Edits to a minibinder against 4-hydroxybenzoyl-CoA thioesterase

The target was 4-hydroxybenzoyl-CoA thioesterase from Bacteroidota.

Target sequence: MQKRKQYSSDMQLVNRCTIKVRFNEVDSLKIVWHGEYVKYMEDGRESFGLDYPGLGYLDIYNSGFTAPVVDIHISYKYPLIYGDTAIIETKYIYTPAAKIIFEFRIYRESDNLLVAEGSSIQVFLDTQGELMLVNPDFYLNWQKKWLEKE

Starting binder sequence: RFSIHIHLFVDDDGVLKLRATIDDGDRVDQLIVNLNKPFGDDSITPDADIDPVNLEELKSAAKRFYDLR

Predicted complex (target, then binder):
């Protein structure tokens, strides 16, 4: 046997949620501040955790770890404005490393225009605040639950 | 195209910091935030020649990241 586990392209875990642009998120020209997209990505990760339980903040904390975000990249293609609704697509990216990697695509709901793309990387810290170099058992169990179709 | 990248690191003295970088298509600017201090002017070190508009954008993005922490 050449593989013990099989992950297919259909095993990509994806969540979609919507947000409405609020007045306090825009500048004087009604354009969304670019920093607000960091918050939208957080909203996407929270929504993702509802679809694929076991990887939320409390799940990680109760397992004896924290999982801080250590890297964010955002590429902006078109501005959102006040009154827009955005669709936040959050895709989990598998890695054997002790990291949680998400990719994001943000669409304007009215016409499905891709307005931004992004990514985030989280790592695990133990109770001493030290970086985990090995996957925590709870995370391996979460991966097994959601990435193994059988 | 316009992009922002925020990356956490530990400097040579063991201090936890973030680096926020903006590429606006014409220039690349960055700032560093010392995460052991309250977010503000004392914790932020921008590039010496940073564009004022890019400075505002980077401060906003870094603040959102800081609040996630």
């Amino acid at each position: 046997m050449q593989k013990r586990k099989q992950y297919s392209s259909d095993m990509q875990l994806v969540n979609r949620c919507t947000i409405k642009v609020r007045f306090n998120e825009v500048d004087s020209l009604k354009i969304v501040w670019h920093g607000e997209y960091v918050k939208y990505m957080e909203d996407g990760r929270e929504s993702f955790g509802l679809d694929y339980p076991g990887l939320g903040y409390l799940d990680i904390y109760n397992s004896g770890f924290t999982a801080p975000v250590v890297d964010i990249h955002i590429s902006y293609k078109y501005p959102l404005i006040y009154g827009d609704t955005a669709i936040i697509e959050t895709k989990y990216i598998y890695t054997p490393a002790a990291k949680i990697i998400f990719e994001f695509r943000i669409y304007r709901e009215s016409d499905n225009l891709l307005v931004a793309e992004g990514s985030s990387i989280q790592v695990f810290l133990d109770t001493q605040g030290e970086l985990m170099l090995v996957n925590p058992d709870f995370y391996l169990n979460w991966q097994k639950k959601w990435l193994e179709k059988e | 195209r316009f992009s922002i990248h925020i990356h956490l690191f530990v400097d040579d003295d063991g201090v936890l910091k973030l680096r926020a970088t903006i590429d606006d298509g014409d220039r690349v600017d960055q700032l560093i935030v010392n995460l052991n201090k309250p977010f503000g002017d004392d914790s932020i070190t921008p590039d010496a020649d940073i564009d004022p508009v890019n400075l505002e954008e980077l401060k906003s993005a870094a603040k959102r990241f800081y609040d996630l922490r």

Every structure and binding effect described here was predicted by computation, not measured.

The first step applied I4→A + L68→K to the starting binder, the initial baseline. In the binder's first strand, I4 made a backbone hydrogen bond with target I74 and packed against target Y76, while L68, in its helix, rested on target V38 and E42. Under these edits, predicted affinity fell sharply, and the baseline stood. No reliable bound structure emerged. Shrinking one hydrophobic contact and putting a charge on another could each have done harm.

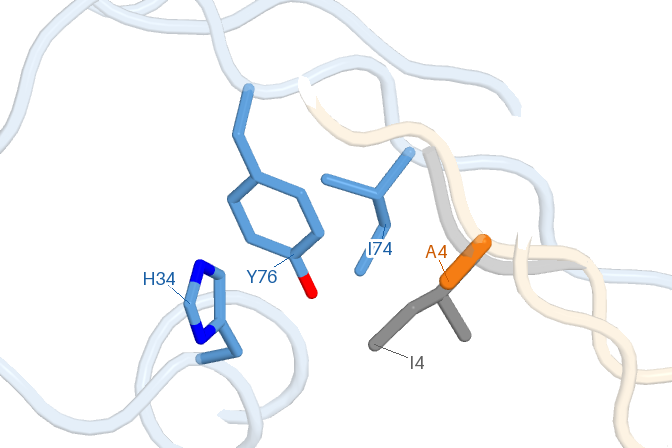
I4→A beside target H34, I74 and Y76, with the old side chain in gray, the new one in orange and target residues in blue. Here and below, any dashes link polar atoms that lie close in one sampled model; the description keeps to bonds found in a majority of the models.

The second step was R64→G + F65→Y, in the binder's helix. R64 had lain against target G35 and V38 and formed a salt bridge with target E36, while F65 covered target V69, V70 and I72. Introduced together, the edits produced a predicted gain in binding and entered the baseline. G64 only grazed the target, and Y65 hydrogen-bonded to the backbone of target V69 while packing on target V69 and I72. Binder S60 gained a hydrogen bond to the backbone of target G35, and binder D67 and L68 reached target K39. Losing the arginine may have let the helix settle closer, and the new hydroxyl may have anchored it, but neither edit was tested alone.

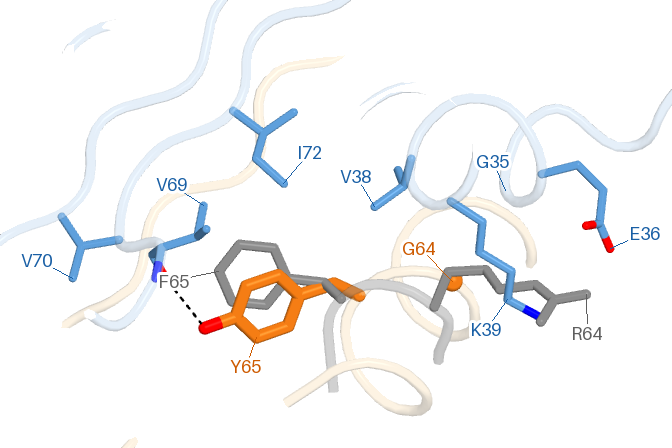
R64→G + F65→Y with target G35, E36, V38, K39, V69, V70 and I72.

Next came A61→I, at a binder helix position that only brushed target G35 and V38. This variant was predicted to bind about as strongly as the baseline, so alanine stayed. I61 packed against target H34 and Y76, but the cost of fitting a larger side chain perhaps offset that contact.

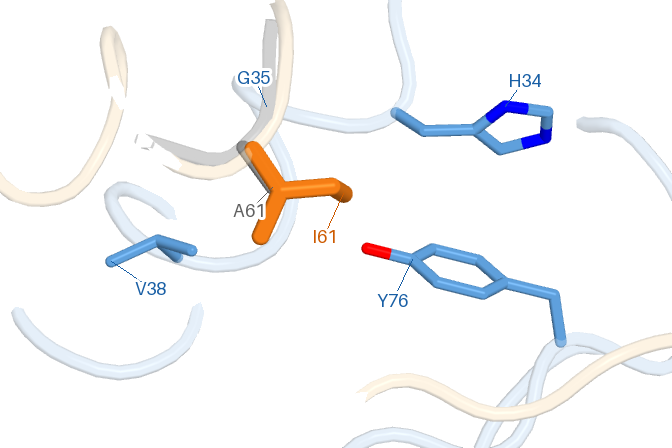
A61→I with target H34, G35, V38 and Y76.

A61→M replaced the same lightly engaged alanine. The prediction marked this as probably a much worse binder, and it was dropped. M61 reached target H34, but the binder shifted: E57 lost its packing on target H34, S60 its bond to target G35, and Y65 its packing on target V69. Methionine is longer than isoleucine and may have pushed the helix out of place.

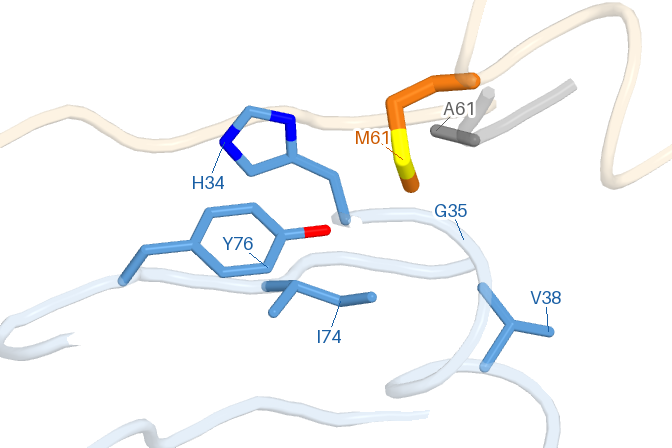
A61→M with target H34, G35, V38, I74 and Y76.

L8→M changed a binder strand residue that held target V70 through both a backbone hydrogen bond and packing. With this edit, the modelled complex seemed about as tightly bound, and leucine was retained. M8 kept both interactions, although binder S3 lost contact with target S75. A flexible hydrophobic side chain of similar size apparently did the same job.

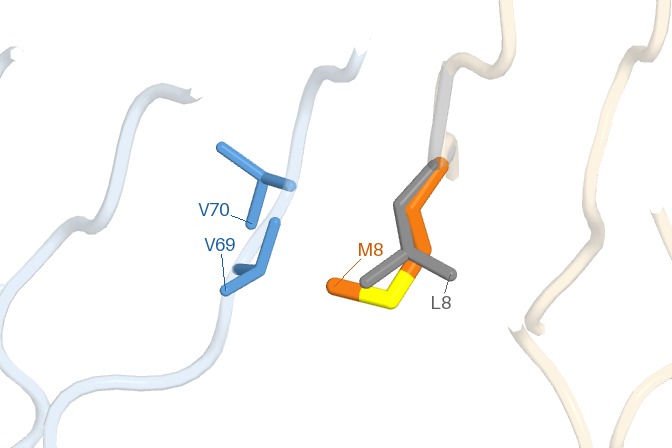
L8→M beside target V69 and V70.

The sixth step combined F2→A + S3→M + D67→N. Binder F2 had packed against target H34 and Y76 and paired with the latter's backbone, S3 had touched target S75, and D67 had formed a salt bridge with target K39. Under these edits, computed affinity dropped steeply, and none was kept. The binder could not be placed with confidence. Losing the aromatic ring was a plausible cause, though the other edits may have contributed.

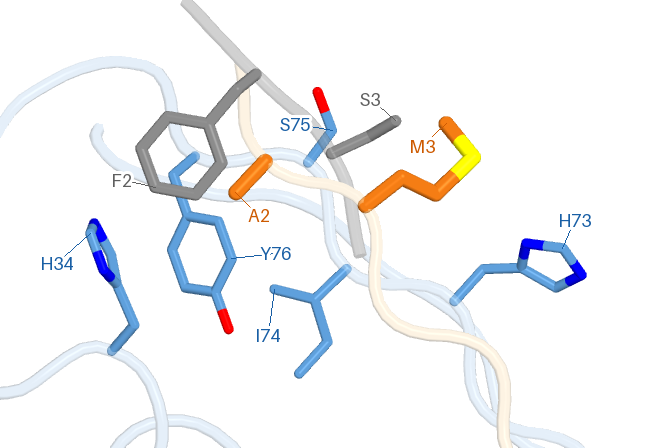
F2→A + S3→M with target H34, H73, I74, S75 and Y76.

I4→R altered the binder residue that paired with target I74 and leaned on target Y76. Introduced into the baseline, it produced a large predicted loss in binding and was discarded. No dependable binding arrangement was found. Arginine's long, charged side chain probably could not be accommodated where compact, hydrophobic isoleucine had met the target's ring.

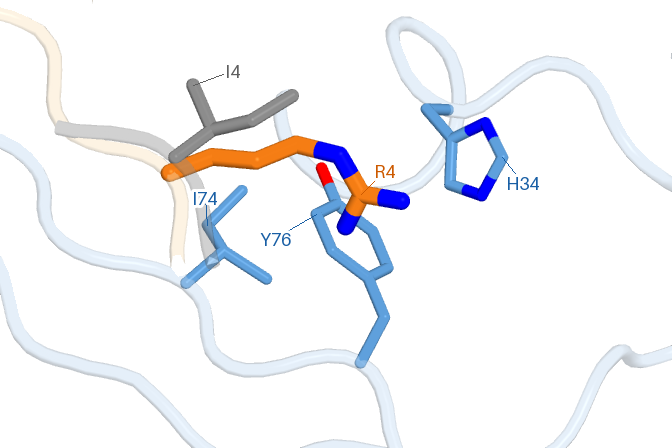
I4→R laid onto the earlier design's pose, with target H34, I74 and Y76.

The eighth step was R1→W + L8→F + A61→Y. Binder R1 had sat near the like charge of target K77, L8 against target V70, and A61 at the edge of target G35 and V38. This variant was predicted to bind far more weakly than the baseline, which stayed. With no trustworthy structure, the cause remained open, though the added aromatic rings may have crowded the interface.

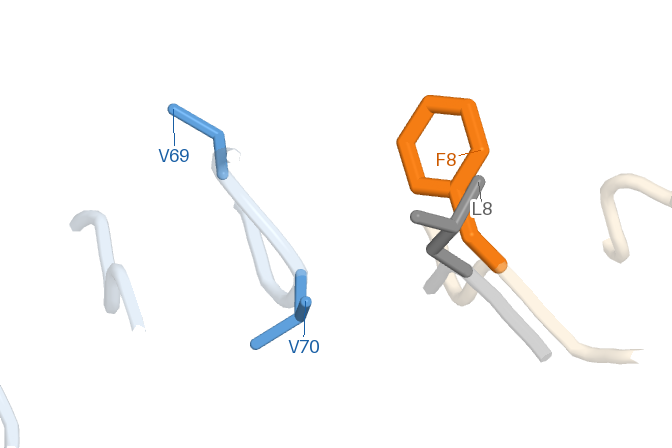
L8→F beside target V69 and V70.

F2→G + L8→Y changed both ends of the binder's strand, where F2 met target H34 and Y76 and L8 met target V70. The computed verdict was a much poorer binder, and the pair was set aside. Its position on the target was uncertain. Glycine removes the ring and loosens a strand, while tyrosine adds bulk and polarity where leucine and methionine had fitted, so either could have been responsible.

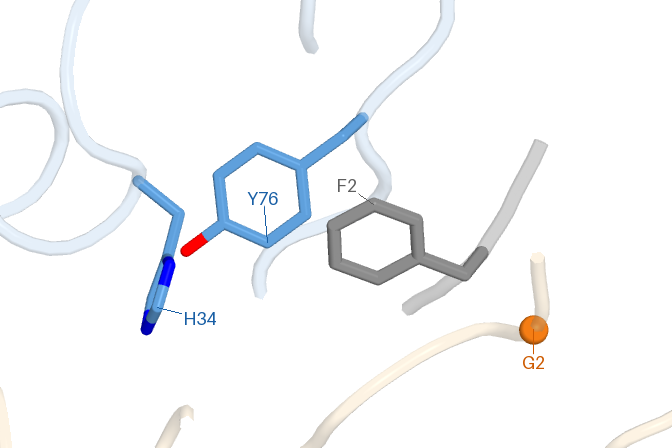
F2→G beside target H34 and Y76.

The tenth step, I6→L, fell mid-strand, where binder I6 made a backbone hydrogen bond with target I72. With leucine, the modelled complex seemed more tightly bound, and this became the baseline. L6 kept the bond and also packed against target I72, while binder S3 came away from target S75. Leucine branches farther from the backbone than isoleucine, which may have placed the same hydrophobic volume more comfortably.

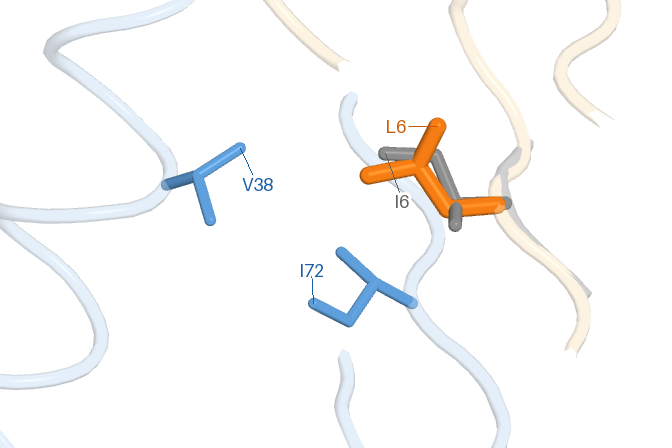
I6→L beside target V38 and I72.

I4→Y returned to the binder isoleucine that paired with target I74 and packed on target Y76. Under this edit, predicted affinity moved far downward, so isoleucine remained. Y4 preserved both interactions and added packing on target H34, and binder S3 regained target S75. These contacts did not explain the loss, although the larger ring may have fitted only with strain.

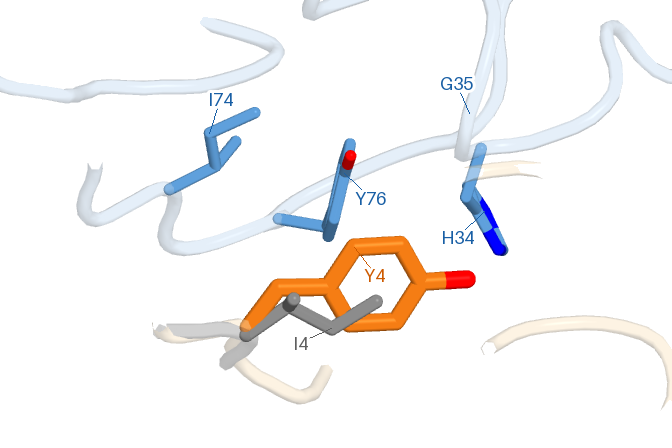
I4→Y with target H34, G35, I74 and Y76.

The twelfth step was R1→A + H5→F + A61→L. In this baseline, binder R1 made a backbone hydrogen bond with target Y76, H5 hydrogen-bonded to target D71 and packed on target D71 and H73, and A61 skimmed target G35 and V38. Together the edits produced a large loss in predicted binding and were rejected. A1 scarcely reached target Y76, F5 kept only target H73, and L61 met target H34. Binder S60 touched target W33 but lost its bond to target G35, Y65 lost packing on target V69, and D67 lost its salt bridge. The resemblance to A61→M suggested a disturbed helix, without isolating leucine as the cause.

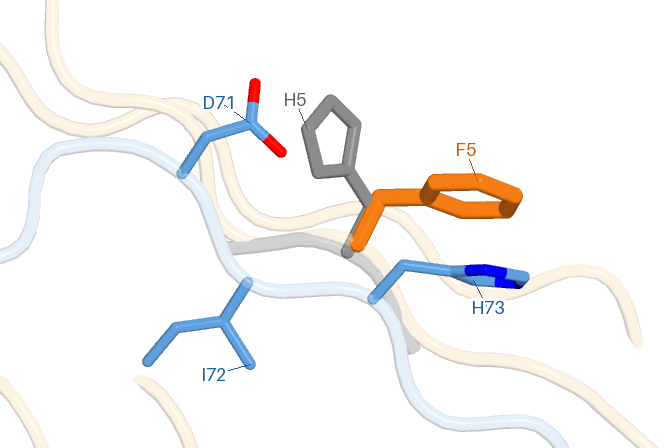
H5→F with target D71, I72 and H73.

R1→G then changed only the binder's first residue, whose backbone had bonded to target Y76. This variant was predicted to bind more strongly than the baseline and replaced it. G1 made little contact, but binder S3 returned to target S75, and binder S60 gained a hydrogen bond to the backbone of target H34. Removing a positive charge near target K77, or freeing the chain end, may have improved the seating.

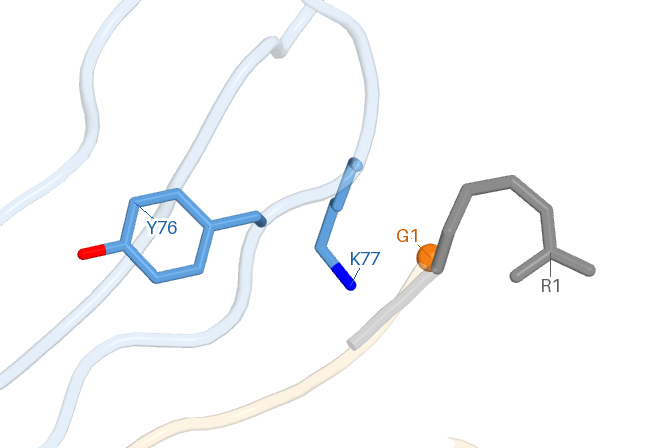
R1→G beside target Y76 and K77.

L6→Y replaced the binder leucine that both paired with and packed on target I72. The prediction indicated a far weaker binder, and leucine stayed. Y6 kept the backbone bond and spread across target V38, I72 and I74. However, binder E57 lost its packing on target H34, and binder S60 lost its bonds to target H34 and G35. The ring probably acted as a wedge, gaining local contact at the helix's expense.

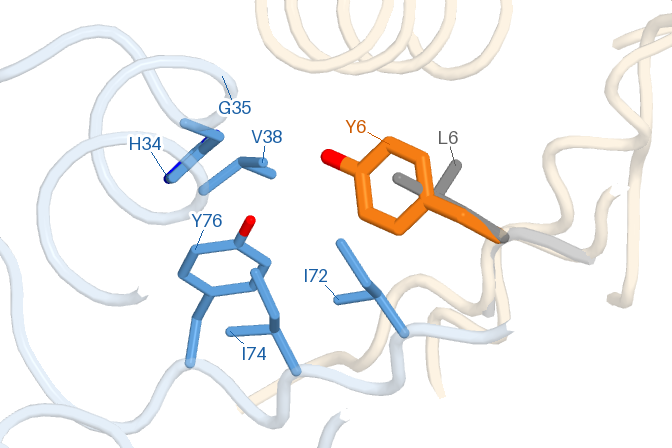
L6→Y with target H34, G35, V38, I72, I74 and Y76.

The fifteenth step was F2→L + H5→Y + L6→I. Binder F2 had engaged target H34 and Y76, H5 target D71 and H73, and L6 target I72. With these edits, the modelled complex seemed much more loosely bound, and the baseline held. L2 and I6 kept their predecessors' contacts, Y5 retained only target H73, and binder S3 left target S75. Undoing I6→L probably cost something, and the smaller side chain at position 2 or the larger one at 5 may have added to it.

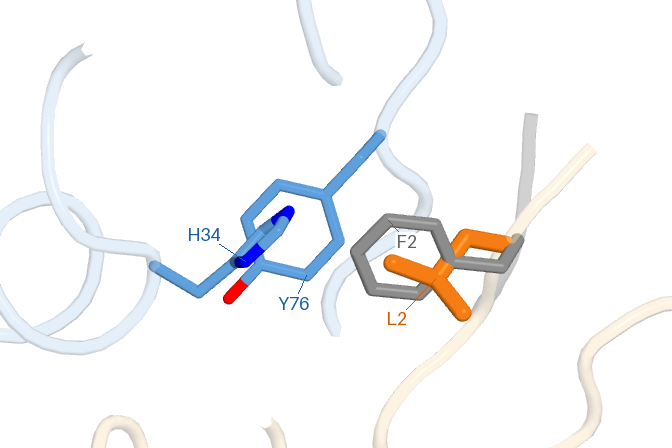
F2→L beside target H34 and Y76.

H5→D + N36→D + E57→K spanned the binder's strand, a loop and its helix. H5 had bonded to target D71 and touched target H73, N36 had no stable target contact, and E57 had bonded to and packed on target H34. Under these edits, predicted affinity rose, and all three were carried forward. D5 hydrogen-bonded to and packed on target H73, D36 still had no lasting contact, and K57 kept only the packing on target H34. Binder S3 lost target S75. A short hydrogen-bond acceptor may have suited target H73, but its share of the gain could not be separated.

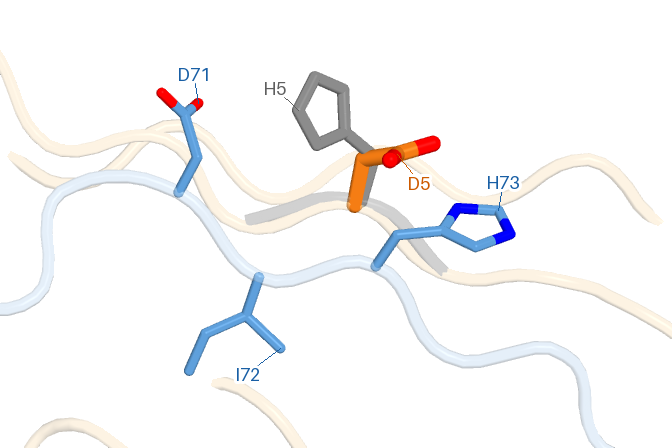
H5→D with target D71, I72 and H73.

G64→A added a methyl group where the binder's helix lightly touched target G35, V38 and K39. Introduced into the baseline, it produced essentially no net change in predicted binding, and glycine was kept. A64 packed against those residues, but binder D67 lost its packing and salt bridge with target K39. The gain and loss may have cancelled.

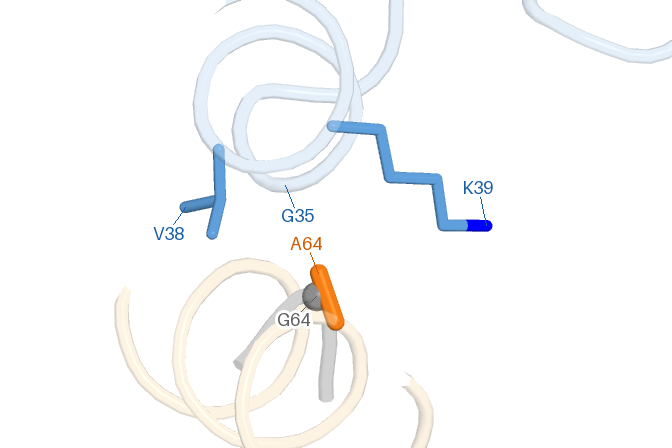
G64→A with target G35, V38 and K39.

The eighteenth step was I4→Y + H7→E + S60→K. Binder I4 had contacted target I74 and Y76, H7 had hydrogen-bonded to target D71, and S60 to the backbone of target H34 and G35. This variant was predicted to bind far more weakly than the baseline and was not adopted. No convincing complex resulted. I4→Y had already fared badly alone; in addition, glutamate may have repelled target D71, and lysine probably could not reproduce serine's close hydrogen bonds.

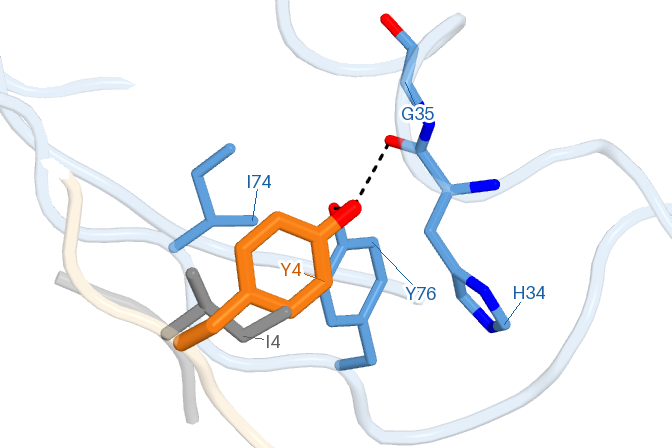
I4→Y among target H34, G35, I74 and Y76.

The best design of the series carried R1→G + H5→D + I6→L + N36→D + E57→K + R64→G + F65→Y. It was predicted to bind far better than the start, with a confidently modelled interface.

Final binder sequence: GFSIDLHLFVDDDGVLKLRATIDDGDRVDQLIVNLDKPFGDDSITPDADIDPVNLEKLKSAAKGYYDLR

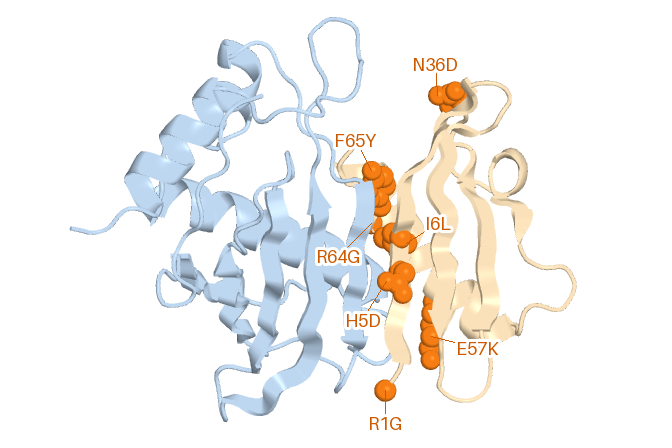
The whole final complex, with the target in pale blue, the binder in pale orange and side chains that differ from the start as orange spheres.

The predictions favored a binder strand whose positions 2, 4, 6 and 8 paired with the backbone of target Y76, I74, I72 and V70. Each carried a hydrophobic side chain of suitable size: phenylalanine at 2, though it was never changed alone, isoleucine at 4, leucine at 6, and leucine or methionine at 8. Between them, polar D5 and H7 hydrogen-bonded to target H73 and D71, and glycine was preferred to arginine at position 1.

Along the binder's helix, the favored designs kept small residues facing target H34 and G35: serine at 60 for hydrogen bonds to their backbone, alanine at 61 with isoleucine tolerated, and glycine or alanine at 64. Binder K57 rested on target H34, Y65 bonded to the backbone of target V69, and L68 covered target V38, K39 and E42. The salt bridge from binder D67 to target K39 appeared exchangeable for nearby packing.

The predictions argued against arginine or tyrosine at binder position 4, tyrosine at 6 and methionine at 61. Larger side chains often touched more of this target without improving predicted binding, and the favored ones let strand and helix sit against it together.